# Shaping a nanobody against a RelE family toxin

A tryptophan sits on a helix at the binding site of this target, a type II toxin-antitoxin system RelE family toxin from Burkholderiaceae. Around it lie lysine-rich helical surfaces and a strand near the N-terminus.

Target sequence: MKTCELKFHPVAKNEWYELDAEVRRQMKKKLGERLKNPHVKSARLRDMPGCFYKIKLKTVGYRLVYEVVGEDAEIVVWAIGKRERNQAYLSAKRRTDSVG

Starting nanobody (VHH): QVQLVQSGGGLVQAGGSLRLSCAASVRNFRYYFLGWYRQAPGKQRELVADILGSDLTDYADSGKGRFTISRDNAKNTVYLQMNRLKPEDTAVYYCHAEEAGNPTNEAWGQGTQVTVSS

Predicted starting complex, target first:
């Protein structure tokens, strides 16, 4: 089984560093699960071109948007944000649109 | 059944540098989250640095700006470069590995003493 490499968009990396330690711990656990099984149908973001998915931390109200690229070679985290006003999704969409 | 073998460490004067190494015996090393912890006498084990994926690093405030964690997936090895060492960095340092998505599959290295003299 081929293992996905984990990478972060530069702005998403800054958003990660702004999280408190407990939120980072929970997000790390979820990212680990997705590295083994990146295509989670119920988490798919179909309004974006490509294989984009979300991770939701129910109890702390954070979301993370990632893309699976290169025939499952990489997971790229595009955005992290609080659930309110769909911030992570809108940020990810803005960042991916600016690339192309 | 991850086995972690540490090397490096020892006695160094304040202001000096050390590089700790930790080699893992696993097939899919890049599938593991890696970290370095330390424990001084009478204190709880504390996180020093960890690395997620290829380049997302995080550091405890006590070592930020002085310590660098890195990994070499071709050699199944994680490193901790420690610069500008202080006496308060004196501790036993442990590497830690945890399988992504399966955190009960984890291991600790045997520990490496770092002693910083003034």
């Amino acid at each position: 089984m081929k293992t996905c490499e984990l990478k972060f968009h530069p702005v998403a990396k800054n958003e990660w560093y702004e999280l408190d330690a407990e939120v980072r711990r929970q997000m790390k656990k979820k990212l680990g699960e997705r590295l083994k099984n990146p295509h989670v149908k119920s988490a798919r973001l179909r309004d974006m071109p490509g294989c984009f998915y979300k991770i939701k931390l129910k109890t702390v109200g954070y979301r993370l948007v990632y893309e699976v690229v290169g025939e499952d070679a990489e997971i790229v985290v595009w955005a992290i944000g609080k659930r309110e006003r769909n911030q992570a999704y809108l940020s990810a969409k803005r960042r991916t649109d600016s690339v192309g | 059944q991850v086995q972690l073998v540490q090397s490096g460490g020892g006695l160094v004067q304040a202001g000096g540098s050390l590089r700790l190494s930790c080699a893992a015996s696993v097939r899919n090393f890049r599938y593991y989250f890696l970290g370095w912890y330390r424990q001084a006498p009478g204190k709880q084990r504390e996180l020093v640095a960890d690395i997620l994926g290829s380049d997302l690093t995080d550091y405890a405030d006590s070592g930020k700006g002085r310590f660098t964690i890195s990994r070499d997936n071709a050699k199944n090895t994680v490193y901790l470069q420690m610069n500008r060492l202080k006496p308060e960095d004196t501790a036993v340092y442990y590497c830690h590995a945890e399988e992504a998505g399966n955190p009960t599959n984890e291991a600790w290295g045997q520990g490496t003493q770092v002693t910083v003299s003034s």

Every structure and binding outcome here comes from computation, not experiment. Residues are numbered sequentially along each chain, not by an antibody scheme. Each step mutates the template, the best design so far, and is compared with it.

## Step 1

What does p.Phe33Ala + p.Leu56Ser, in CDR1 and CDR2, do to the starting design?

Prediction: Binding is far weaker. In the template, Phe33 rests against the target's Lys28, Gly32 and Leu35, while Leu56 nestles among its Phe8, Lys13, Trp16 and Tyr17. The variant has no reliable placement. Removing two hydrophobic contacts at once probably costs too much.

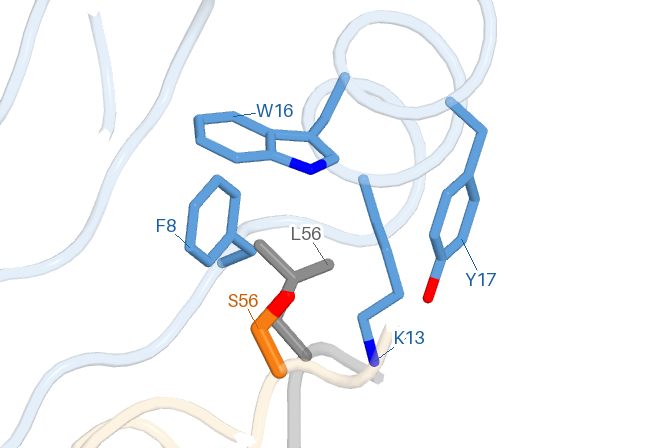
p.Leu56Ser, laid onto the earlier pose beside target Phe8, Lys13, Trp16 and Tyr17, with the old side chain gray, the new one orange and target residues blue. The close-ups each come from a single predicted structure, whose polar contacts are dashed; only those that persist from model to model count as bonds in the text.

## Step 2

How does p.Phe33Ala fare alone?

Prediction: It ranks worse, with an uncertain binding mode. A methyl group presumably cannot cover the helix surface that the ring did. The drop is smaller than in step 1, suggesting that losing Leu56 adds its own penalty.

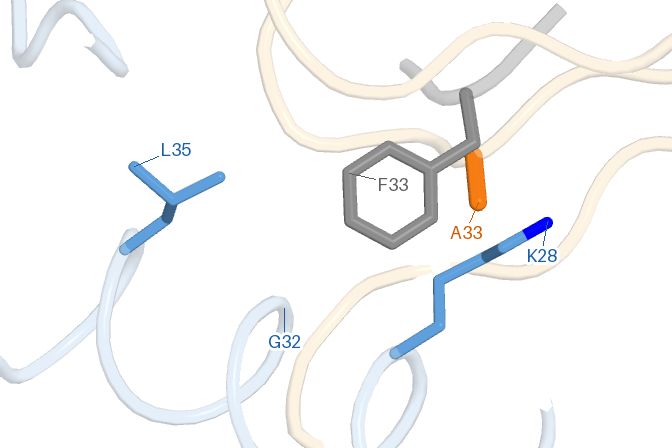
p.Phe33Ala with target Lys28, Gly32 and Leu35.

## Step 3

What about p.Phe33Pro at the same position?

Prediction: This is expected to hurt, and again no dependable complex emerges. Proline is nonpolar, but its ring curls back onto the backbone, so it probably lacks phenylalanine's reach toward the target's Lys28.

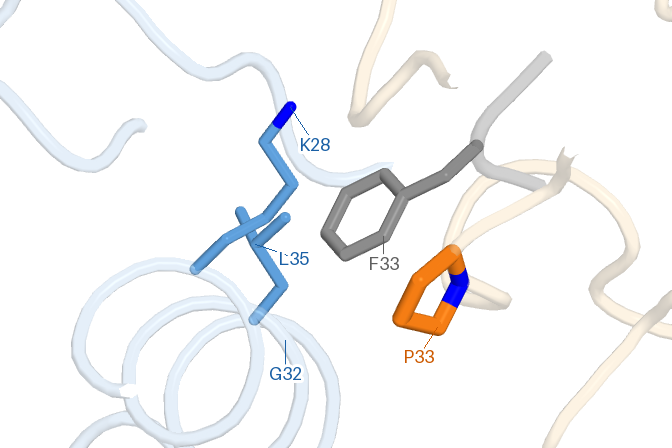
p.Phe33Pro with target Lys28, Gly32 and Leu35.

## Step 4

What follows from p.Tyr31Ala + p.Gly53Val, in CDR1 and CDR2?

Prediction: The pair comes out behind, its placement unresolved. The template's Tyr31 lies against target Thr3 and Lys36 and hydrogen-bonds to the latter's backbone, while Gly53 grazes target Leu6. Lost ring contact, crowding by valine, or both could be responsible.

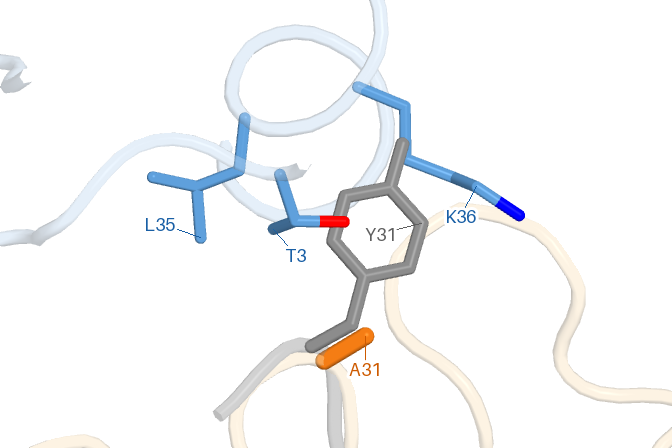
p.Tyr31Ala with target Thr3, Leu35 and Lys36.

## Step 5

How does CDR2 respond to p.Asp55Tyr?

Prediction: Binding is weaker, and the pose becomes uncertain. Asp55 forms a salt bridge with the target's Lys13, which tyrosine cannot do. The large ring may also fit poorly beside the target's strand.

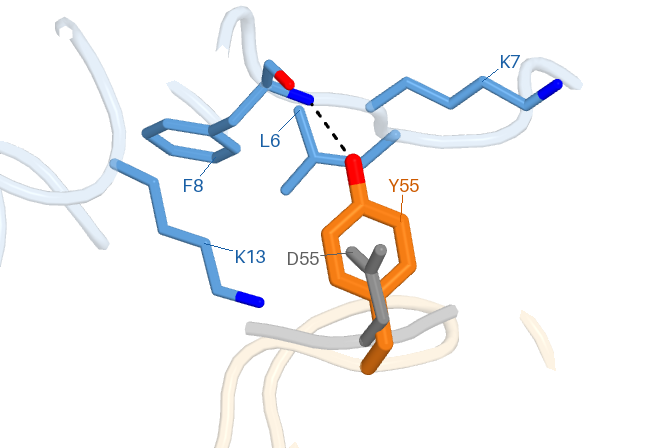
p.Asp55Tyr with target Leu6, Lys7, Phe8 and Lys13.

## Step 6

What does p.Arg30Ser do in CDR1?

Prediction: It ranks far better and becomes the template. Arg30 only brushes target Thr3, and serine lightly touches Thr3, Cys4 and Leu35. The clearer gains are in CDR2: Leu52 meets target Phe8, Ser54 hydrogen-bonds to the Leu6 backbone, and Asp55 contacts Lys7. The binder's Phe33 loses target Leu35. Removing a long, positive side chain may let the nanobody settle closer to this lysine-rich surface.

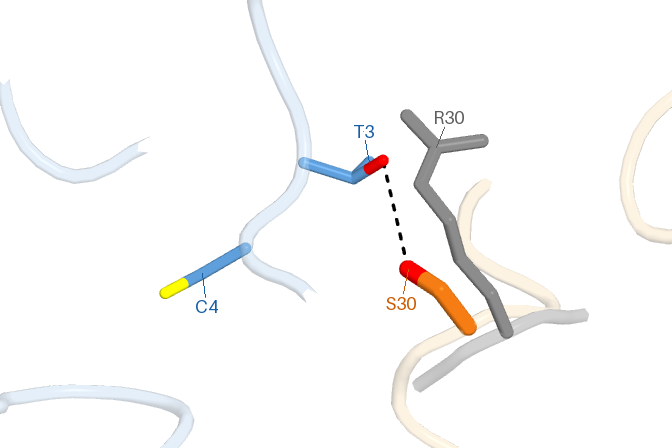
p.Arg30Ser with target Thr3 and Cys4.

## Step 7

How does p.Asp55Asn + p.Gly101Ser, in CDR2 and CDR3, compare?

Prediction: The combination is expected to hurt. Asn55 keeps aspartate's hydrogen bonds with target Phe8 and Lys13 but gives up the salt bridge. Ser101 turns glycine's faint contacts into packing against target Gly32 and Glu33 and a hydrogen bond to Lys36, while the binder's Phe33 loses Gly32. The lost charge pair could outweigh the gains, but this step cannot separate the mutations.

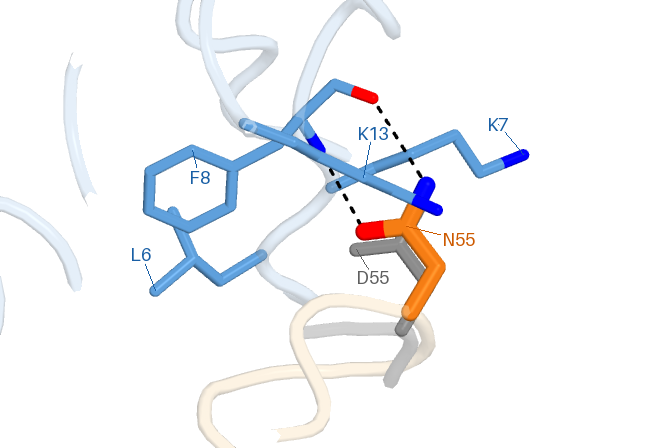
p.Asp55Asn with target Leu6, Lys7, Phe8 and Lys13.

## Step 8

And p.Asp55Asn + p.Ala100Leu, in the same two loops?

Prediction: Binding is stronger, and both mutations enter the template. Asn55 again lacks the salt bridge but now also leans on target Phe8. Leu100 reaches target Lys28, whereas alanine touched Gly32. The binder's Ser30 and Tyr31 gain hydrogen bonds to the backbones of target Cys4 and Leu35, respectively, and Leu52 picks up target Leu6. The binder's Phe33 loses Gly32, and its Glu98 loses a salt bridge to Lys28.

Leucine plausibly suits the hydrocarbon stem of that lysine, though neither mutation is tested alone.

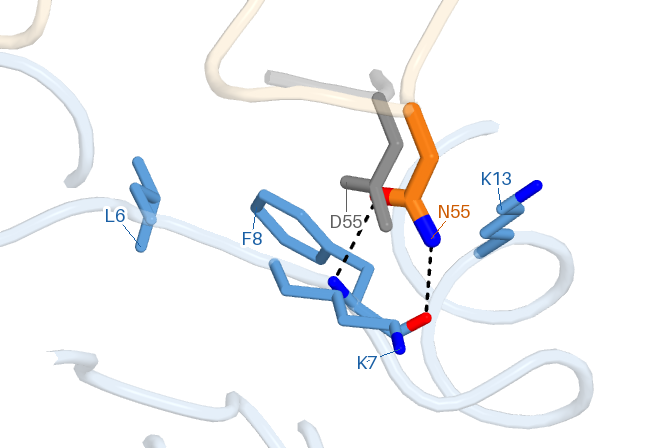
p.Asp55Asn in this variant, with target Leu6, Lys7, Phe8 and Lys13.

## Step 9

What difference does an isomer, p.Leu52Ile, make in CDR2?

Prediction: The variant comes out behind. Leu52 spans target Leu6, Phe8, Trp16 and Lys28, but isoleucine keeps only the last two. The binder's Asp58 also loses its salt bridge to target Arg24, although Leu100 gains target Leu31 and Gly32. Branching nearer the backbone seems to leave the strand side of this hydrophobic patch uncovered.

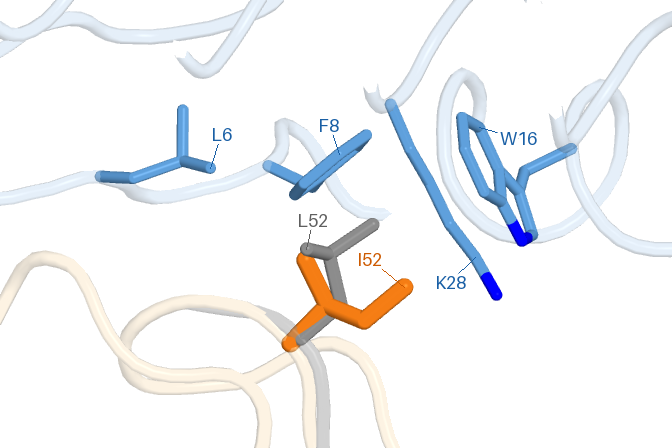
p.Leu52Ile with target Leu6, Phe8, Trp16 and Lys28.

## Step 10

What happens when p.Phe33Glu puts a negative charge in CDR1?

Prediction: It ranks worse. The glutamate forms a salt bridge with target Lys28, where the ring previously packed. As in step 9, the Asp58 bridge to target Arg24 disappears and Leu100 gains contacts. An exposed charge pair apparently does not repay the loss of nonpolar cover.

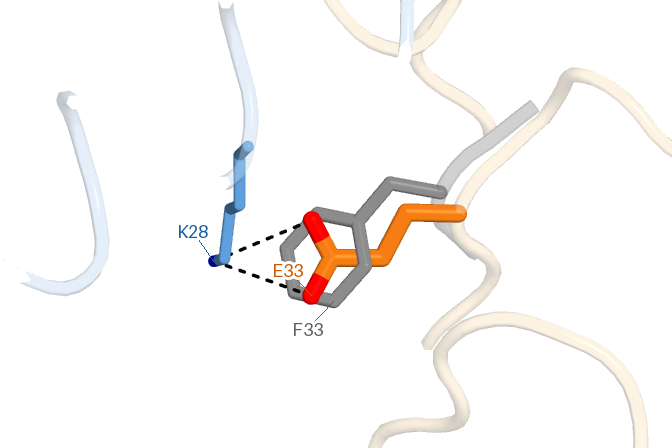
p.Phe33Glu with target Lys28.

## Step 11

What is the effect of p.Arg27His in CDR1?

Prediction: The ranking is essentially unchanged, so the template keeps arginine. Either residue only skims target Thr3, suggesting that this position is too peripheral to matter much.

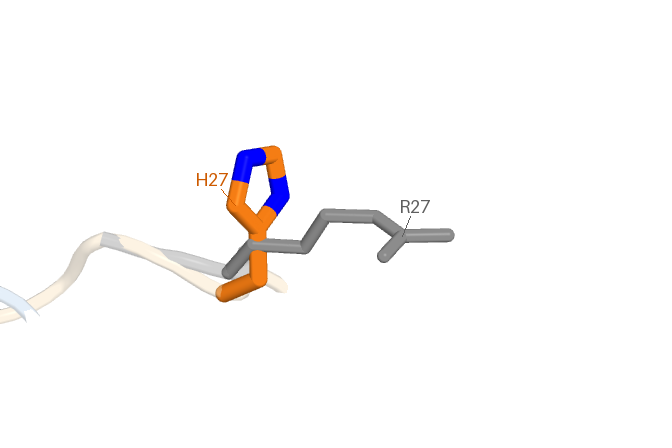
p.Arg27His, with no target residue close enough to be drawn.

## Step 12

How does CDR1 take p.Ser30Phe?

Prediction: It is expected to hurt. By now Ser30 hydrogen-bonds to target Thr3 and the Cys4 backbone, and touches Glu5. Phenylalanine lies against all three but makes neither bond. The binder's Tyr31 loses target Thr3, Cys4 and its bond to Leu35, while Ser54 gains a bond to target Glu5. As with arginine, bulk here seems to obstruct a close fit.

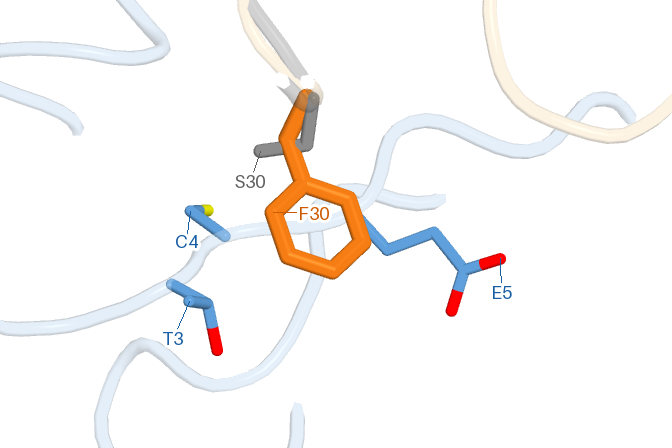
p.Ser30Phe with target Thr3, Cys4 and Glu5.

## Step 13

Where does p.Asn28Pro + p.Gly53Asn, in CDR1 and CDR2, lead?

Prediction: The pair falls far behind. Pro28 loses asparagine's faint contact with target Thr3, and Asn53 only grazes target Cys4, Leu6 and Leu35. The nanobody shifts, bringing its Tyr37 and Asp50 to target Arg25 but breaking the bonds from Ser30 and Tyr31 to the target's backbone. Either proline's rigidity or added bulk at position 53 could drive the movement.

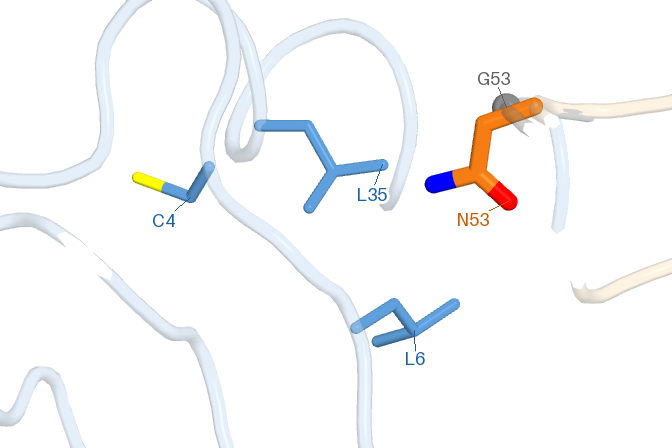
p.Gly53Asn with target Cys4, Leu6 and Leu35, the old binder laid onto the new pose.

## Step 14

What comes of p.Leu56Tyr in CDR2?

Prediction: Binding is much weaker, with no trustworthy pose. Leu56 fits among target Phe8, Lys13, Trp16 and Tyr17. Aromatic neighbors might seem to invite another ring, but tyrosine is probably too long and rigid for this space.

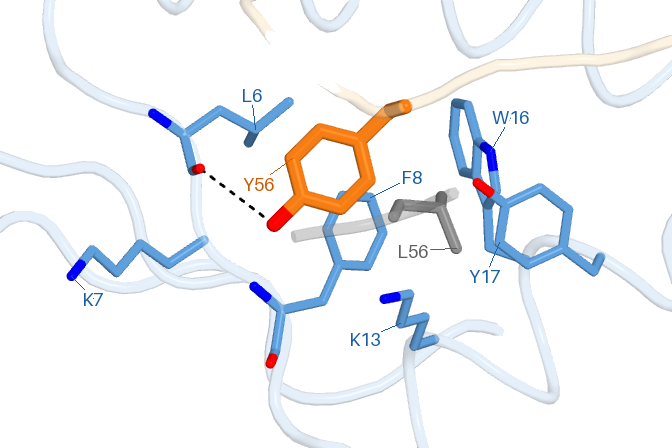
p.Leu56Tyr with target Phe8, Lys13, Trp16, Tyr17 and nearby strand residues.

## Step 15

How does p.Tyr31Leu fare in CDR1?

Prediction: It finishes about level, and tyrosine stays. Leucine retains packing against target Thr3, Leu35 and Lys36 but loses Cys4 and both of tyrosine's hydrogen bonds to the target's backbone. The binder's Asn28 gains contact with Thr3. Nonpolar bulk appears to matter more here than the hydroxyl does.

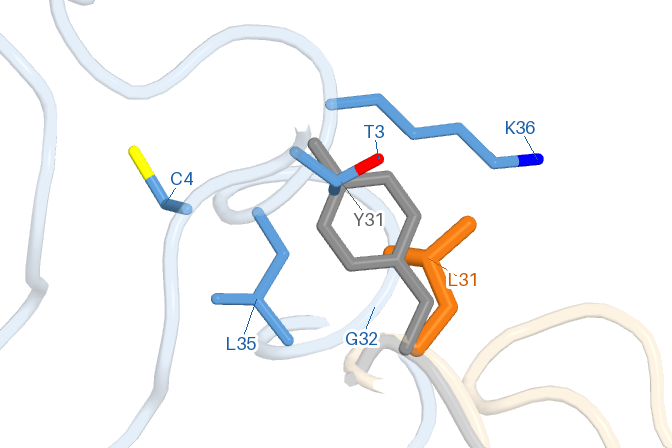
p.Tyr31Leu with target Thr3, Cys4, Gly32, Leu35 and Lys36.

## Step 16

What if p.Phe33Arg puts a positive charge in CDR1?

Prediction: The variant ranks far worse. Arginine hardly meets target Lys28, on which phenylalanine rested, and the pose moves. The binder's Asp50 pairs with Lys28 and Tyr31 slides to target Met1 and Lys2, while Ser30 and Tyr31 lose bonds to the target's backbone. Repulsion between like charges likely compounds the loss of the ring.

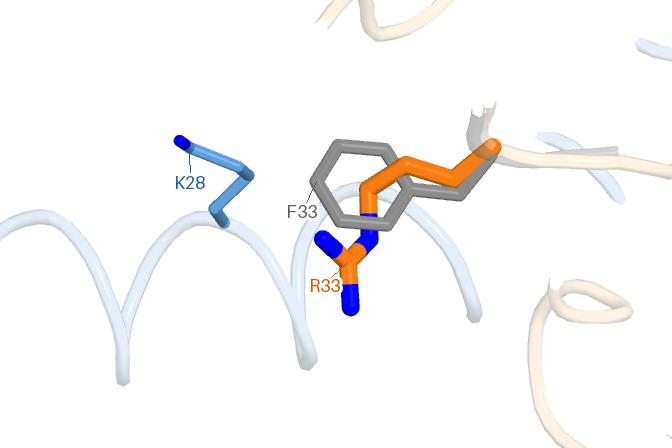
p.Phe33Arg with target Lys28, the old binder laid onto the new pose.

## Step 17

What does p.Leu52Val do in CDR2?

Prediction: It is expected to hurt badly, and the binding mode is left in doubt. Valine branches early like isoleucine and is a carbon smaller, so it probably covers even less of the patch formed by target Leu6, Phe8, Trp16 and Lys28.

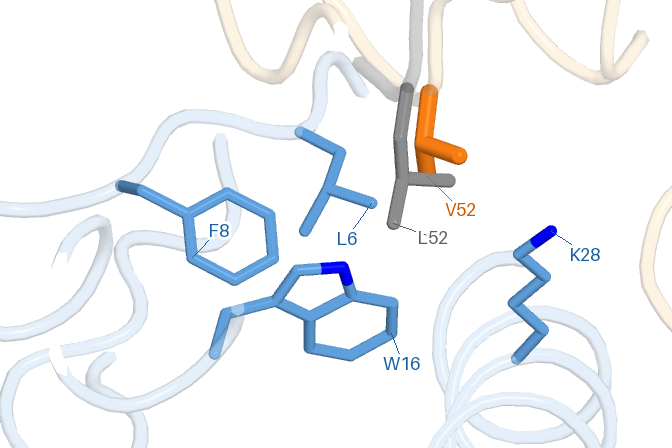
p.Leu52Val with target Leu6, Phe8, Trp16 and Lys28.

## Step 18

How does p.Gly101Ser do alone on the current template?

Prediction: It comes out ahead and is carried forward. Glycine only brushes target Lys28, Lys29 and Gly32. Serine sits against Gly32 and Glu33 and hydrogen-bonds to Lys36, while the binder's Leu100 gains Gly32. A small hydroxyl side chain seems well matched to this polar helix surface. The same mutation belongs to the losing pair in step 7, a reminder that a pair's outcome need not apply to each member.

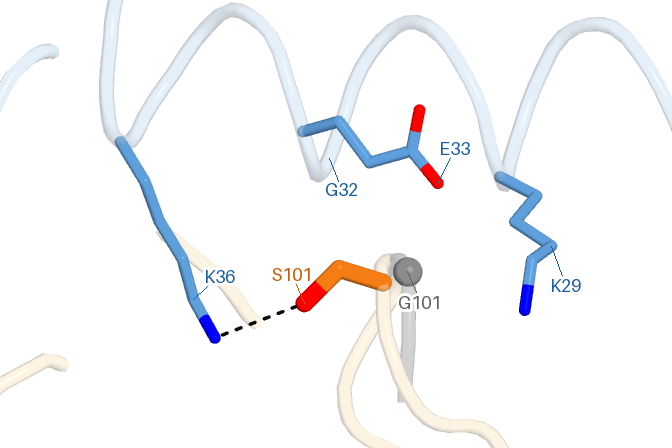
p.Gly101Ser with target Lys29, Gly32, Glu33 and Lys36.

## Step 19

What about the same exchange in CDR2, p.Gly53Ser?

Prediction: Binding is weaker. Serine presses against target Leu6 more than glycine does, but neighboring Ser54 loses its backbone-to-backbone hydrogen bond with that residue, and the binder's Tyr31 loses target Thr3 and Cys4. Glycine's small size or flexibility probably lets the loop line up with the strand.

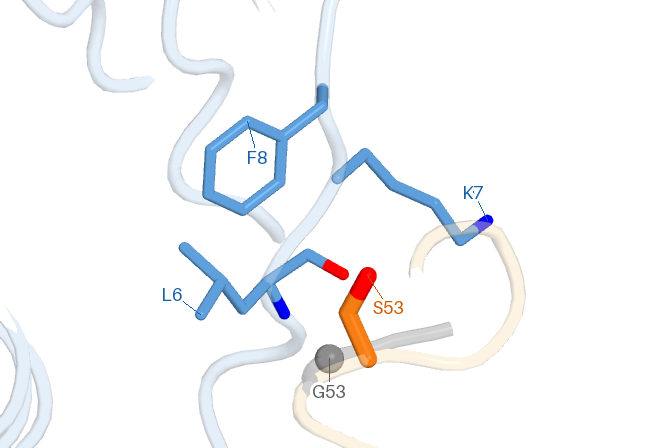
p.Gly53Ser with target Leu6, Lys7 and Phe8.

## The resulting design

The best design is that of step 18, carrying p.Arg30Ser + p.Asp55Asn + p.Ala100Leu + p.Gly101Ser. It ranks far better than the start, with a confidently predicted interface.

Final sequence: QVQLVQSGGGLVQAGGSLRLSCAASVRNFSYYFLGWYRQAPGKQRELVADILGSNLTDYADSGKGRFTISRDNAKNTVYLQMNRLKPEDTAVYYCHAEELSNPTNEAWGQGTQVTVSS

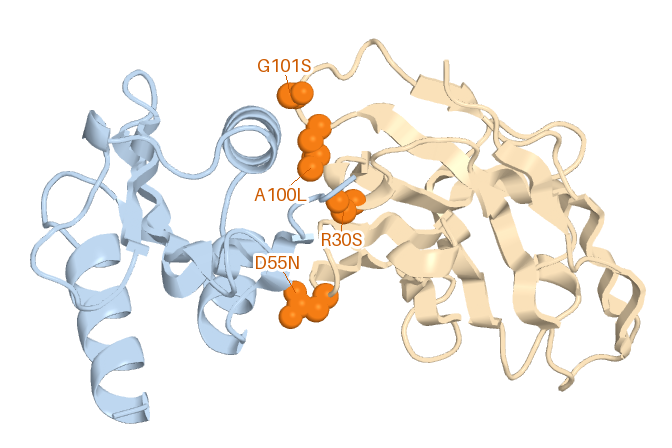
The whole final complex, with the target pale blue, the binder pale orange and side chains that differ from the start as orange spheres.

## What does this target want from a binder?

The predictions favor leucine at binder positions 52 and 56, covering the hydrophobic patch around target Phe8 and Trp16. Shape counts: isoleucine or valine at 52 and tyrosine at 56 all rank worse. Phe33, against target Lys28, outranks every replacement tried, and position 31 accepts tyrosine or leucine.

Along the target's N-terminal loop and strand, they favor small residues and hydrogen bonds to the backbone: the binder's Ser30, Gly53, Ser54 and Asn55. In CDR3, they favor Leu100 against target Lys28 and Gly32, and Ser101 bonding to Lys36, though Leu100 and Asn55 are supported only as a pair. Salt bridges from binder Asp58 to target Arg24 and from Glu99 to Lys36 complete the modelled interface, but neither is tested directly.

The predictions argue against bulk at binder positions 30 and 55, any side chain at 53, and charge at 33, especially positive charge. Above all, they disfavor gaining one local contact at the expense of the hydrophobic fit or the bonds to the target's backbone.